The nanobody covered a surface of an LPS-assembly lipoprotein from Rhodobacterales made up of several β-strands, an adjoining loop and part of a helix. All structures and effects described here came from computational prediction and may differ from real binding.

Target sequence: MWWSRGAILSAAAMLAACGFTPVYGPGGAASGLSGQILADAPEDAAGYAYVRQVEDRLGLPTTPLYRLAAEIVLDEDGFGITPARDTTRFQITGTVVYSLSDIASGAPLTSGTLSSFTSYSAPVVRPGAGSVAGNSVTVRAARQDAVERLMTILANQTAARLLATAPDWRP

Starting nanobody: QVQLQESGGGLVQAGGSLRLSCVASGRITDDNTFVWFRQAPGKERKFVAAITPSKLLYAESVKGRFTISRDNAKNTVHLQMNSLKPEDTAVYYCHSFREGSTGQYWGKGTQVTVSS

Folding the sequences together gives this model.
């Protein structure tokens, strides 16, 4: 019993030494990108959400080799009023223009665009309706949630694209 | 091999206009994305505008003042800059790439100076 626990600890230590990276899973050709991507500092809430999600997929930049610059452009459109005539549907389209460069040399490696969308609903706001202040708080929260979901989608697409194309752009 | 050449920069007074051009030589196809960046002295390079095969994109700071357009027959991209402000002073770079490709091209830049 006592030595079996010692063997488990030794096996756990060996596994920990071999599996410290959180992204070493089933690993494609590009599984070696973990910890190597340094995303540029974001300048707004959407950018912070995007970078956080990129780091969740690619790891914190503990051994940075490649710099990711990403510009996020959001466009919002209303769809119309629901059949109940009390809600308006909005679509937010997000587009990322990204570029990846080698940190040591500054050389450009790869660039691309990614686009996706999400939607949210908000109460119809009519002039003189009264409860505009409460509706504006609800709309702002719904929009913020939609933007965060969209940043997750775009970050997933970015990480997947970098991993899938890595055999083509890695030095 | 593809090269990009910017032109149309210069000195202009605030409120004025300039039209930048980026001419691509070589084998750039209609599938290419063109991006304008700018870099002010001592500052990081910033996105200005892009034209993809399907979309026009603008930085918030230039939306409504700048217009990007493409002449596909000439492999030329234009940036029409109206209502120029001193903070638009920078070297403007053209960048081009094709989706999913490693081919990336940068021009040498053209200087835009907006006097107050």

Residues are numbered sequentially along each chain, not by an antibody scheme. At the start, the binder's Phe47, Lys55, Leu57 and Lys63 met the target strands carrying Glu71, Val73, Asp75, Thr95 and Ser115. Its CDR3 loop lay along target residues Pro108 to Thr113 and reached Arg161, Asp168 and Trp169 on the helix. Each step mutated the best binder so far, called the parent.

## Step 1: positions 99 and 104

Mutating glutamate 99 to aspartate and glutamine 104 to histidine gave a better predicted binder, which became the parent. In CDR3, the shorter Asp99 kept the hydrogen bonds to target Thr113 and the salt bridge to Arg161, but stopped packing against Gly112. His104 stayed beside target Pro108 and bonded to the Leu109 backbone, while giving up Thr110 and Ser111. Binder Lys55 also lost its bond to target Ser115. These mostly reduced contacts did not explain the gain.

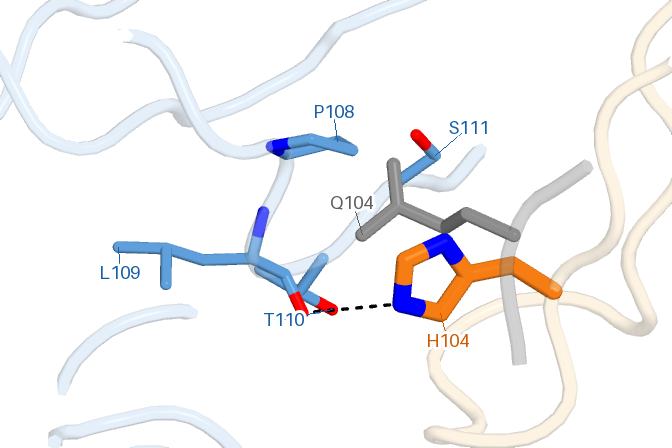
Glutamine 104 to histidine near target Pro108 to Ser111, with the old side chain gray, the new one orange and target residues blue. In every panel, a dashed line is a polar contact in that particular model; the text counts only contacts that most of the models share.

## Step 2: positions 32, 98, 101 and 102

Asparagine 32 to aspartate, arginine 98 to lysine, serine 101 to glycine and threonine 102 to proline were together expected to enhance affinity, and all were carried forward. Ser101 had only brushed the target, whereas the Gly101 backbone hydrogen-bonded to target Thr110. Glycine's flexibility may have let the loop settle closer, although no mutation was tested alone. Pro102 traded packing on target Asp168 for slight contact with it and Leu109. Lys98 grazed target Ser111, and position 32 in CDR1 remained without lasting contact.

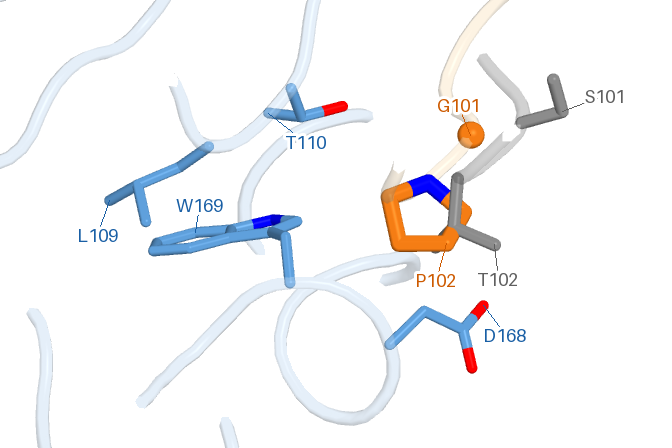
Threonine 102 to proline and serine 101 to glycine, with target Leu109, Thr110, Asp168 and Trp169.

## Step 3: positions 58, 97, 99 and 104

With tyrosine 58 to valine, phenylalanine 97 to threonine, aspartate 99 to leucine and histidine 104 to asparagine, the variant was predicted to bind far worse, and the parent stayed. No reliable complex emerged. In the parent, Phe97 lay against target Ser111 to Thr113, Asp99 bonded to Thr113, and His104 spanned Pro108 to Ser111. Threonine offers much less surface than a ring, and a leucine side chain cannot hydrogen-bond, so either loss could have contributed. Tyr58 in CDR2 had been peripheral.

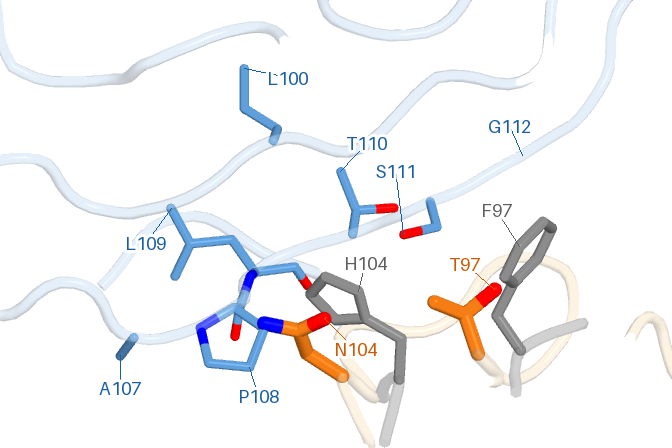
Histidine 104 to asparagine and phenylalanine 97 to threonine, overlaid on the parent's pose near target Pro108 to Gly112.

## Step 4: positions 52, 55, 57 and 97

Threonine 52 to asparagine, lysine 55 to alanine, leucine 57 to threonine and phenylalanine 97 to glutamine were predicted to be strongly deleterious and were discarded. The model could not place this binder with confidence. In CDR2, Thr52 had skimmed target Thr113, Lys55 had bonded to Ser115 in this parent, and Leu57 had rested on Thr95. Losing the binder's hydrophobic Leu57 and Phe97 together plausibly weakened separate parts of the interface.

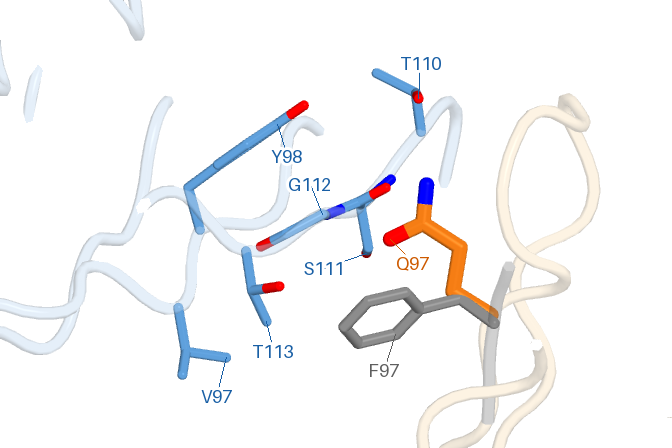
Phenylalanine 97 to glutamine, overlaid on the parent's pose beside target Val97 and Thr110 to Thr113.

## Step 5: positions 99 and 100

Changing aspartate 99 to glutamate and glycine 100 to serine was expected to reduce affinity, so the parent was retained. Glu99 preserved the contacts with target Gly112 and Thr113 and made a salt bridge to Arg161 that this parent lacked. However, the Gly100 backbone had bonded to target Thr110 and Ser111, and Ser100 held neither. Binder His104 gained a bond to the target's Ser111 backbone but left Pro108. Adding a side chain at position 100 may have disfavored the loop's close approach.

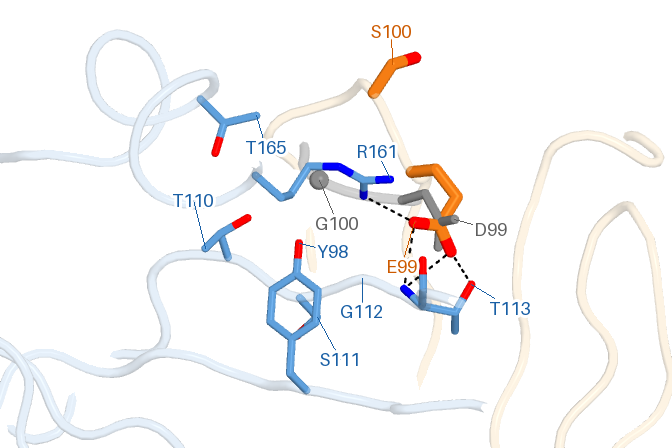
Aspartate 99 to glutamate and glycine 100 to serine, with target Thr110 to Thr113 and Arg161.

## Step 6: positions 99 and 101

Aspartate 99 to glutamate, paired with glycine 101 to serine, produced a poorer predicted binder that was not kept. Glu99 again bonded to target Thr113 and Arg161, though its packing was lost. Ser101 forfeited the backbone bond to target Thr110. This supported a role for both glycines, but steps 5 and 6 shared the glutamate, which could also have been responsible.

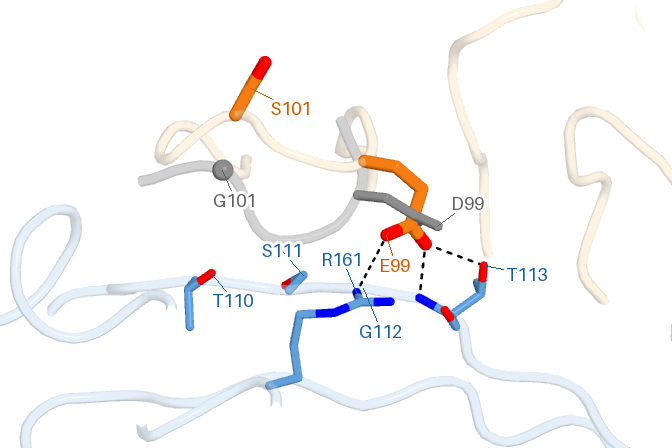
Aspartate 99 to glutamate and glycine 101 to serine, with target Thr110 to Thr113 and Arg161.

## Step 7: positions 102 and 104

The variant carrying proline 102 to threonine and histidine 104 to aspartate was predicted to bind better and replaced the parent. The restored threonine packed against target Asp168 and Trp169, where proline had made only glancing contact. Asp104 kept the packing on target Pro108 and the hydrogen bond to Ser111, whose hydroxyl suits a carboxylate, but gave up Leu109 and Thr110. Firmer contact with the helix may have driven the gain, though the mutations were not separated.

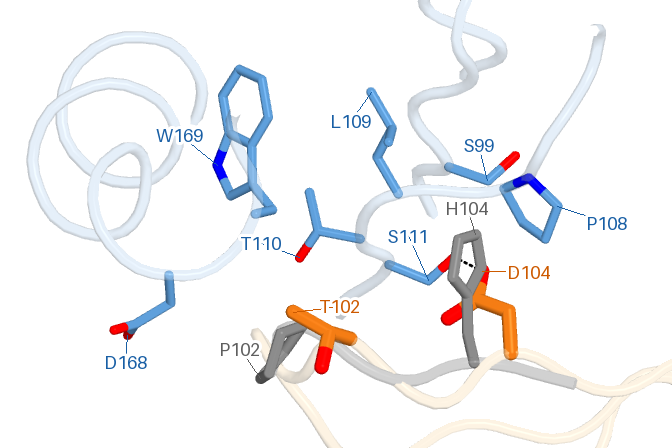
Histidine 104 to aspartate and proline 102 to threonine, with target Pro108 to Ser111, Asp168 and Trp169.

## Step 8: positions 35, 52, 97 and 102

Valine 35 to isoleucine, threonine 52 to alanine, phenylalanine 97 to glutamine and threonine 102 to glutamate were expected to hurt considerably and were dropped. The binder shifted on the target. Gln97 replaced the ring's packing with hydrogen bonds to target Thr110, Ser111 and Arg161, while Ile35 in CDR1 packed against target Val97, Ser111 and Gly112. Position 52 remained marginal. Glu102 hardly reached target Asp168, possibly because like charges repel.

Binder Phe37 and Glu44 found new partners, but Asp99 lost its links to target Arg161 and the Thr113 backbone, and Phe47 left target Val73. The new contacts apparently could not compensate.

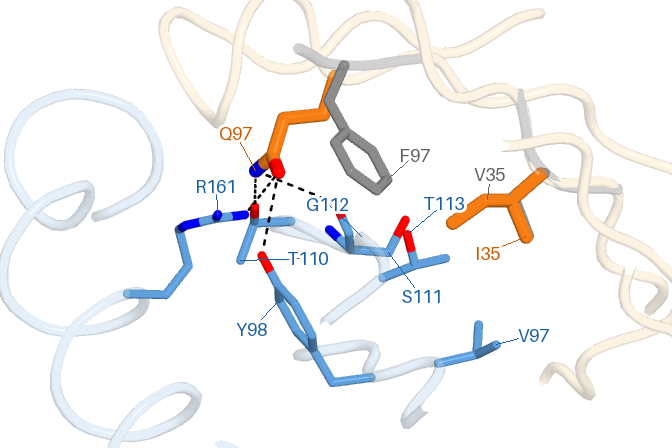
Phenylalanine 97 to glutamine and valine 35 to isoleucine, with the parent overlaid on the new pose near target Val97, Thr110 to Thr113 and Arg161.

## Step 9: positions 99 and 102

Substituting aspartate 99 to tyrosine and threonine 102 to tryptophan gave a much poorer predicted binder with no dependable docking, leaving the parent in place. Tyrosine removed the charge that paired with target Arg161. Tryptophan put a bulky ring where a small residue had met target Asp168 and Trp169, and may have crowded the helix.

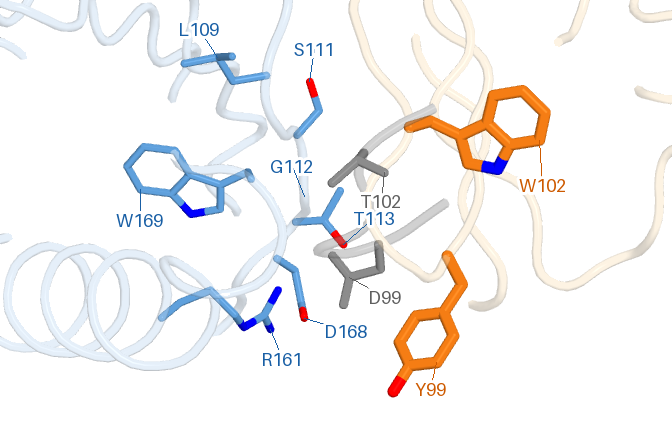
Aspartate 99 to tyrosine and threonine 102 to tryptophan, overlaid on the parent's pose near target Thr113, Arg161, Asp168 and Trp169.

## Step 10: positions 97 and 104

Phenylalanine 97 to aspartate and aspartate 104 to glutamate were expected to reduce affinity sharply and were not adopted. The binding position became uncertain. Glu104 lengthened the acid that had met target Pro108 and Ser111. The more drastic mutation was at binder position 97, where a small charged group probably could not replace a ring covering target Val97 and Ser111 to Thr113.

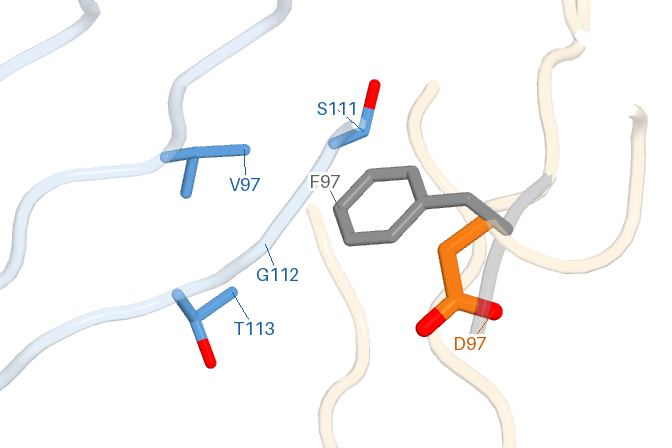
Phenylalanine 97 to aspartate, overlaid on the parent's pose beside target Val97 and Ser111 to Thr113.

## Step 11: positions 100 and 101

Glycine 100 to threonine with glycine 101 to leucine was predicted to be highly deleterious, and the parent stood. No convincing complex formed in the model. Both glycines had bonded through their backbones to target Thr110, and Gly100 also to Ser111. Branched side chains probably obstructed or reshaped this stretch, consistent with the serine results.

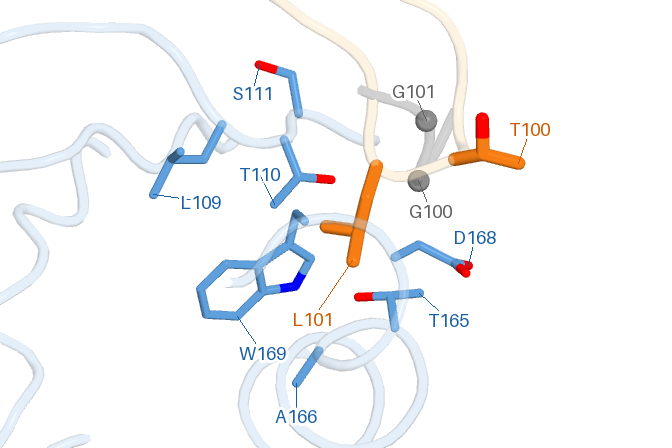
Glycine 100 to threonine and glycine 101 to leucine, overlaid on the parent's pose near target Leu109 to Ser111, Asp168 and Trp169.

## Step 12: positions 97 and 104

After phenylalanine 97 to tyrosine and aspartate 104 to histidine, the binder was predicted to bind much worse and was set aside. Tyr97 gained hydrogen bonds to target Gly112 and Thr113 but stopped packing against target Val97 and Thr113. His104 made broader contact than aspartate, from target Pro108 to Ser111, so the contacts alone did not explain the decline. Since earlier parents had carried histidine, the added hydroxyl was the likelier cause, perhaps displacing the ring.

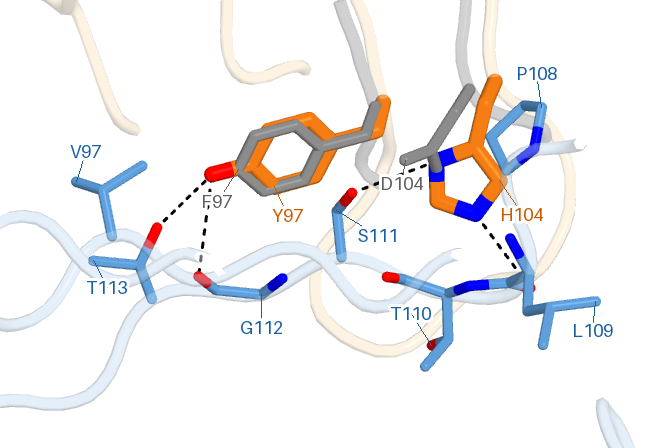
Phenylalanine 97 to tyrosine and aspartate 104 to histidine, with target Val97 and Pro108 to Thr113.

## Step 13: positions 97 and 99

Phenylalanine 97 to leucine and aspartate 99 to serine were expected to hurt badly, and neither was retained. The model found no trustworthy arrangement. Leucine is hydrophobic but lacks the flat face that had covered target Val97 and Gly112, and serine cannot form a salt bridge with target Arg161. Either could have mattered.

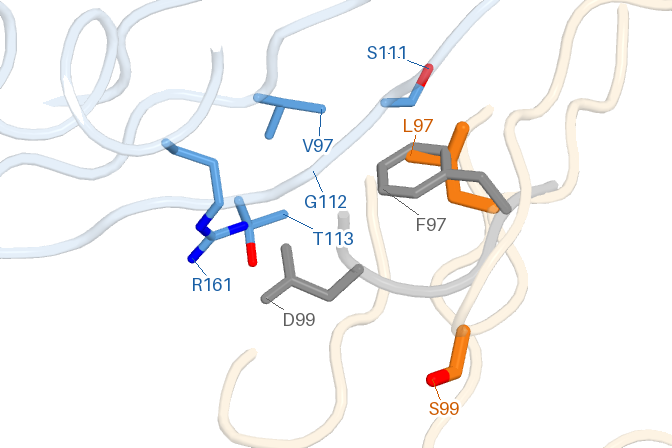
Phenylalanine 97 to leucine and aspartate 99 to serine, overlaid on the parent's pose near target Val97, Thr113 and Arg161.

## Step 14: positions 97 and 100

Introducing phenylalanine 97 to arginine and glycine 100 to arginine yielded a far poorer predicted binder, which could not be placed reliably and was rejected. Long, positive side chains replaced both the packing ring and the glycine bonded to target Thr110 and Ser111. Crowding, or repulsion from target Arg161, may have contributed.

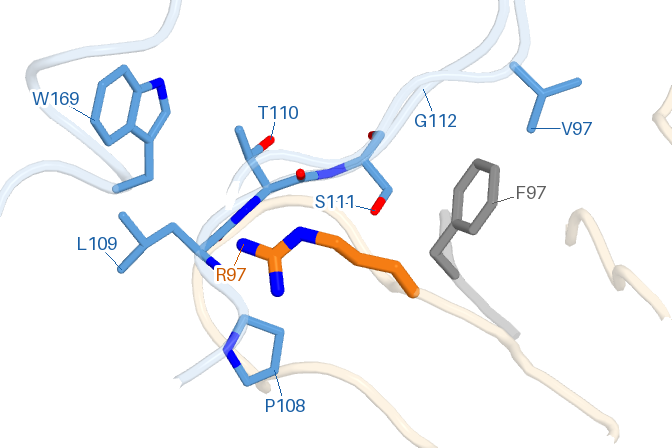
Phenylalanine 97 to arginine, overlaid on the parent's pose near target Val97, Pro108 to Gly112 and Trp169.

## Step 15: positions 97, 99, 101 and 104

Phenylalanine 97 to methionine, aspartate 99 to asparagine, glycine 101 to phenylalanine and aspartate 104 to valine were expected to reduce affinity greatly, so the parent remained. The modelled complex was unreliable. The mutations removed the ring over target Val97, the charge facing Arg161 and the hydrogen-bond acceptor facing Ser111, and added bulk beside Thr110. Their effects could not be told apart.

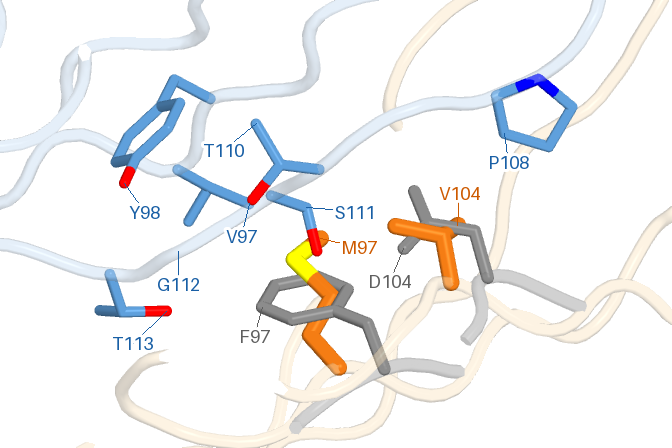
Phenylalanine 97 to methionine and aspartate 104 to valine, with target Val97, Pro108 and Thr110 to Thr113.

## Step 16: positions 52, 97, 99 and 100

Threonine 52 to aspartate, phenylalanine 97 to tryptophan, aspartate 99 to glutamate and glycine 100 to asparagine were predicted to be severely deleterious and were not kept. No well-defined binding mode appeared. Position 52 had only grazed target Thr113, and Glu99 had docked in earlier variants. The likelier causes were the larger ring against target Val97 and Gly112, or the loss of glycine beside target Ser111.

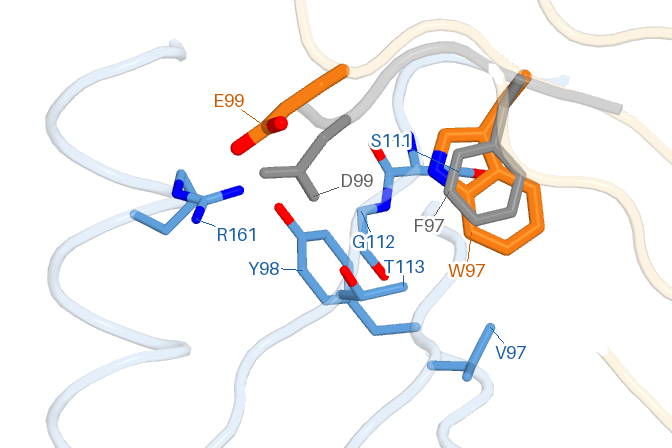
Phenylalanine 97 to tryptophan and aspartate 99 to glutamate, overlaid on the parent's pose near target Val97, Thr113 and Arg161.

## The resulting design

The step 7 variant was the best overall and a far better predicted binder than the start, with a moderately confident interface. It differed from the start at Asp32, Lys98, Asp99, Gly101 and Asp104.

Final nanobody: QVQLQESGGGLVQAGGSLRLSCVASGRITDDDTFVWFRQAPGKERKFVAAITPSKLLYAESVKGRFTISRDNAKNTVHLQMNSLKPEDTAVYYCHSFKDGGTGDYWGKGTQVTVSS

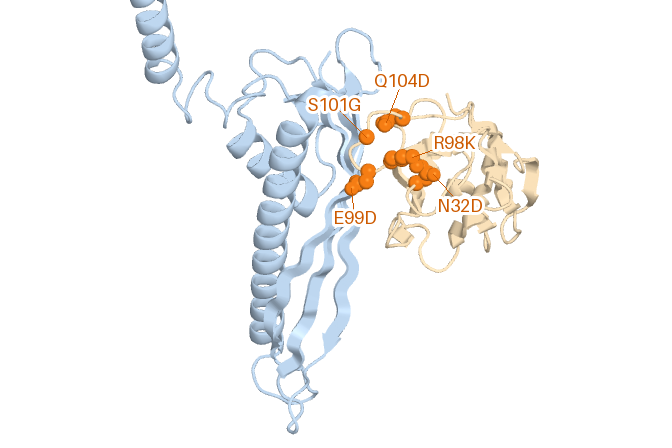
The final complex, with the target pale blue, the binder pale orange and side chains differing from the start as orange spheres.

## What the predictions favored

The predictions favored a CDR3 lying close along target Thr110 to Thr113. In the binder, this meant phenylalanine at 97 over target Val97 and Ser111 to Thr113, a short acid at 99 for Thr113 and Arg161, and glycines at 100 and 101 for backbone hydrogen bonding. Threonine at 102 suited target Asp168 and Trp169, and aspartate at 104 suited Pro108 and Ser111. Outside CDR3, the binder's hydrophobic Phe47 and Leu57 covered target Val73 and its neighbors, while Lys63 paired with target Asp75.

The predictions argued against replacing binder Phe97, even with another aromatic residue, removing the charge at 99, adding side chains at 100 or 101, and putting a bulky or acidic residue at 102. Because mutations always came in groups, these preferences were inferences, best supported where the pattern recurred, as for Phe97 and the glycines.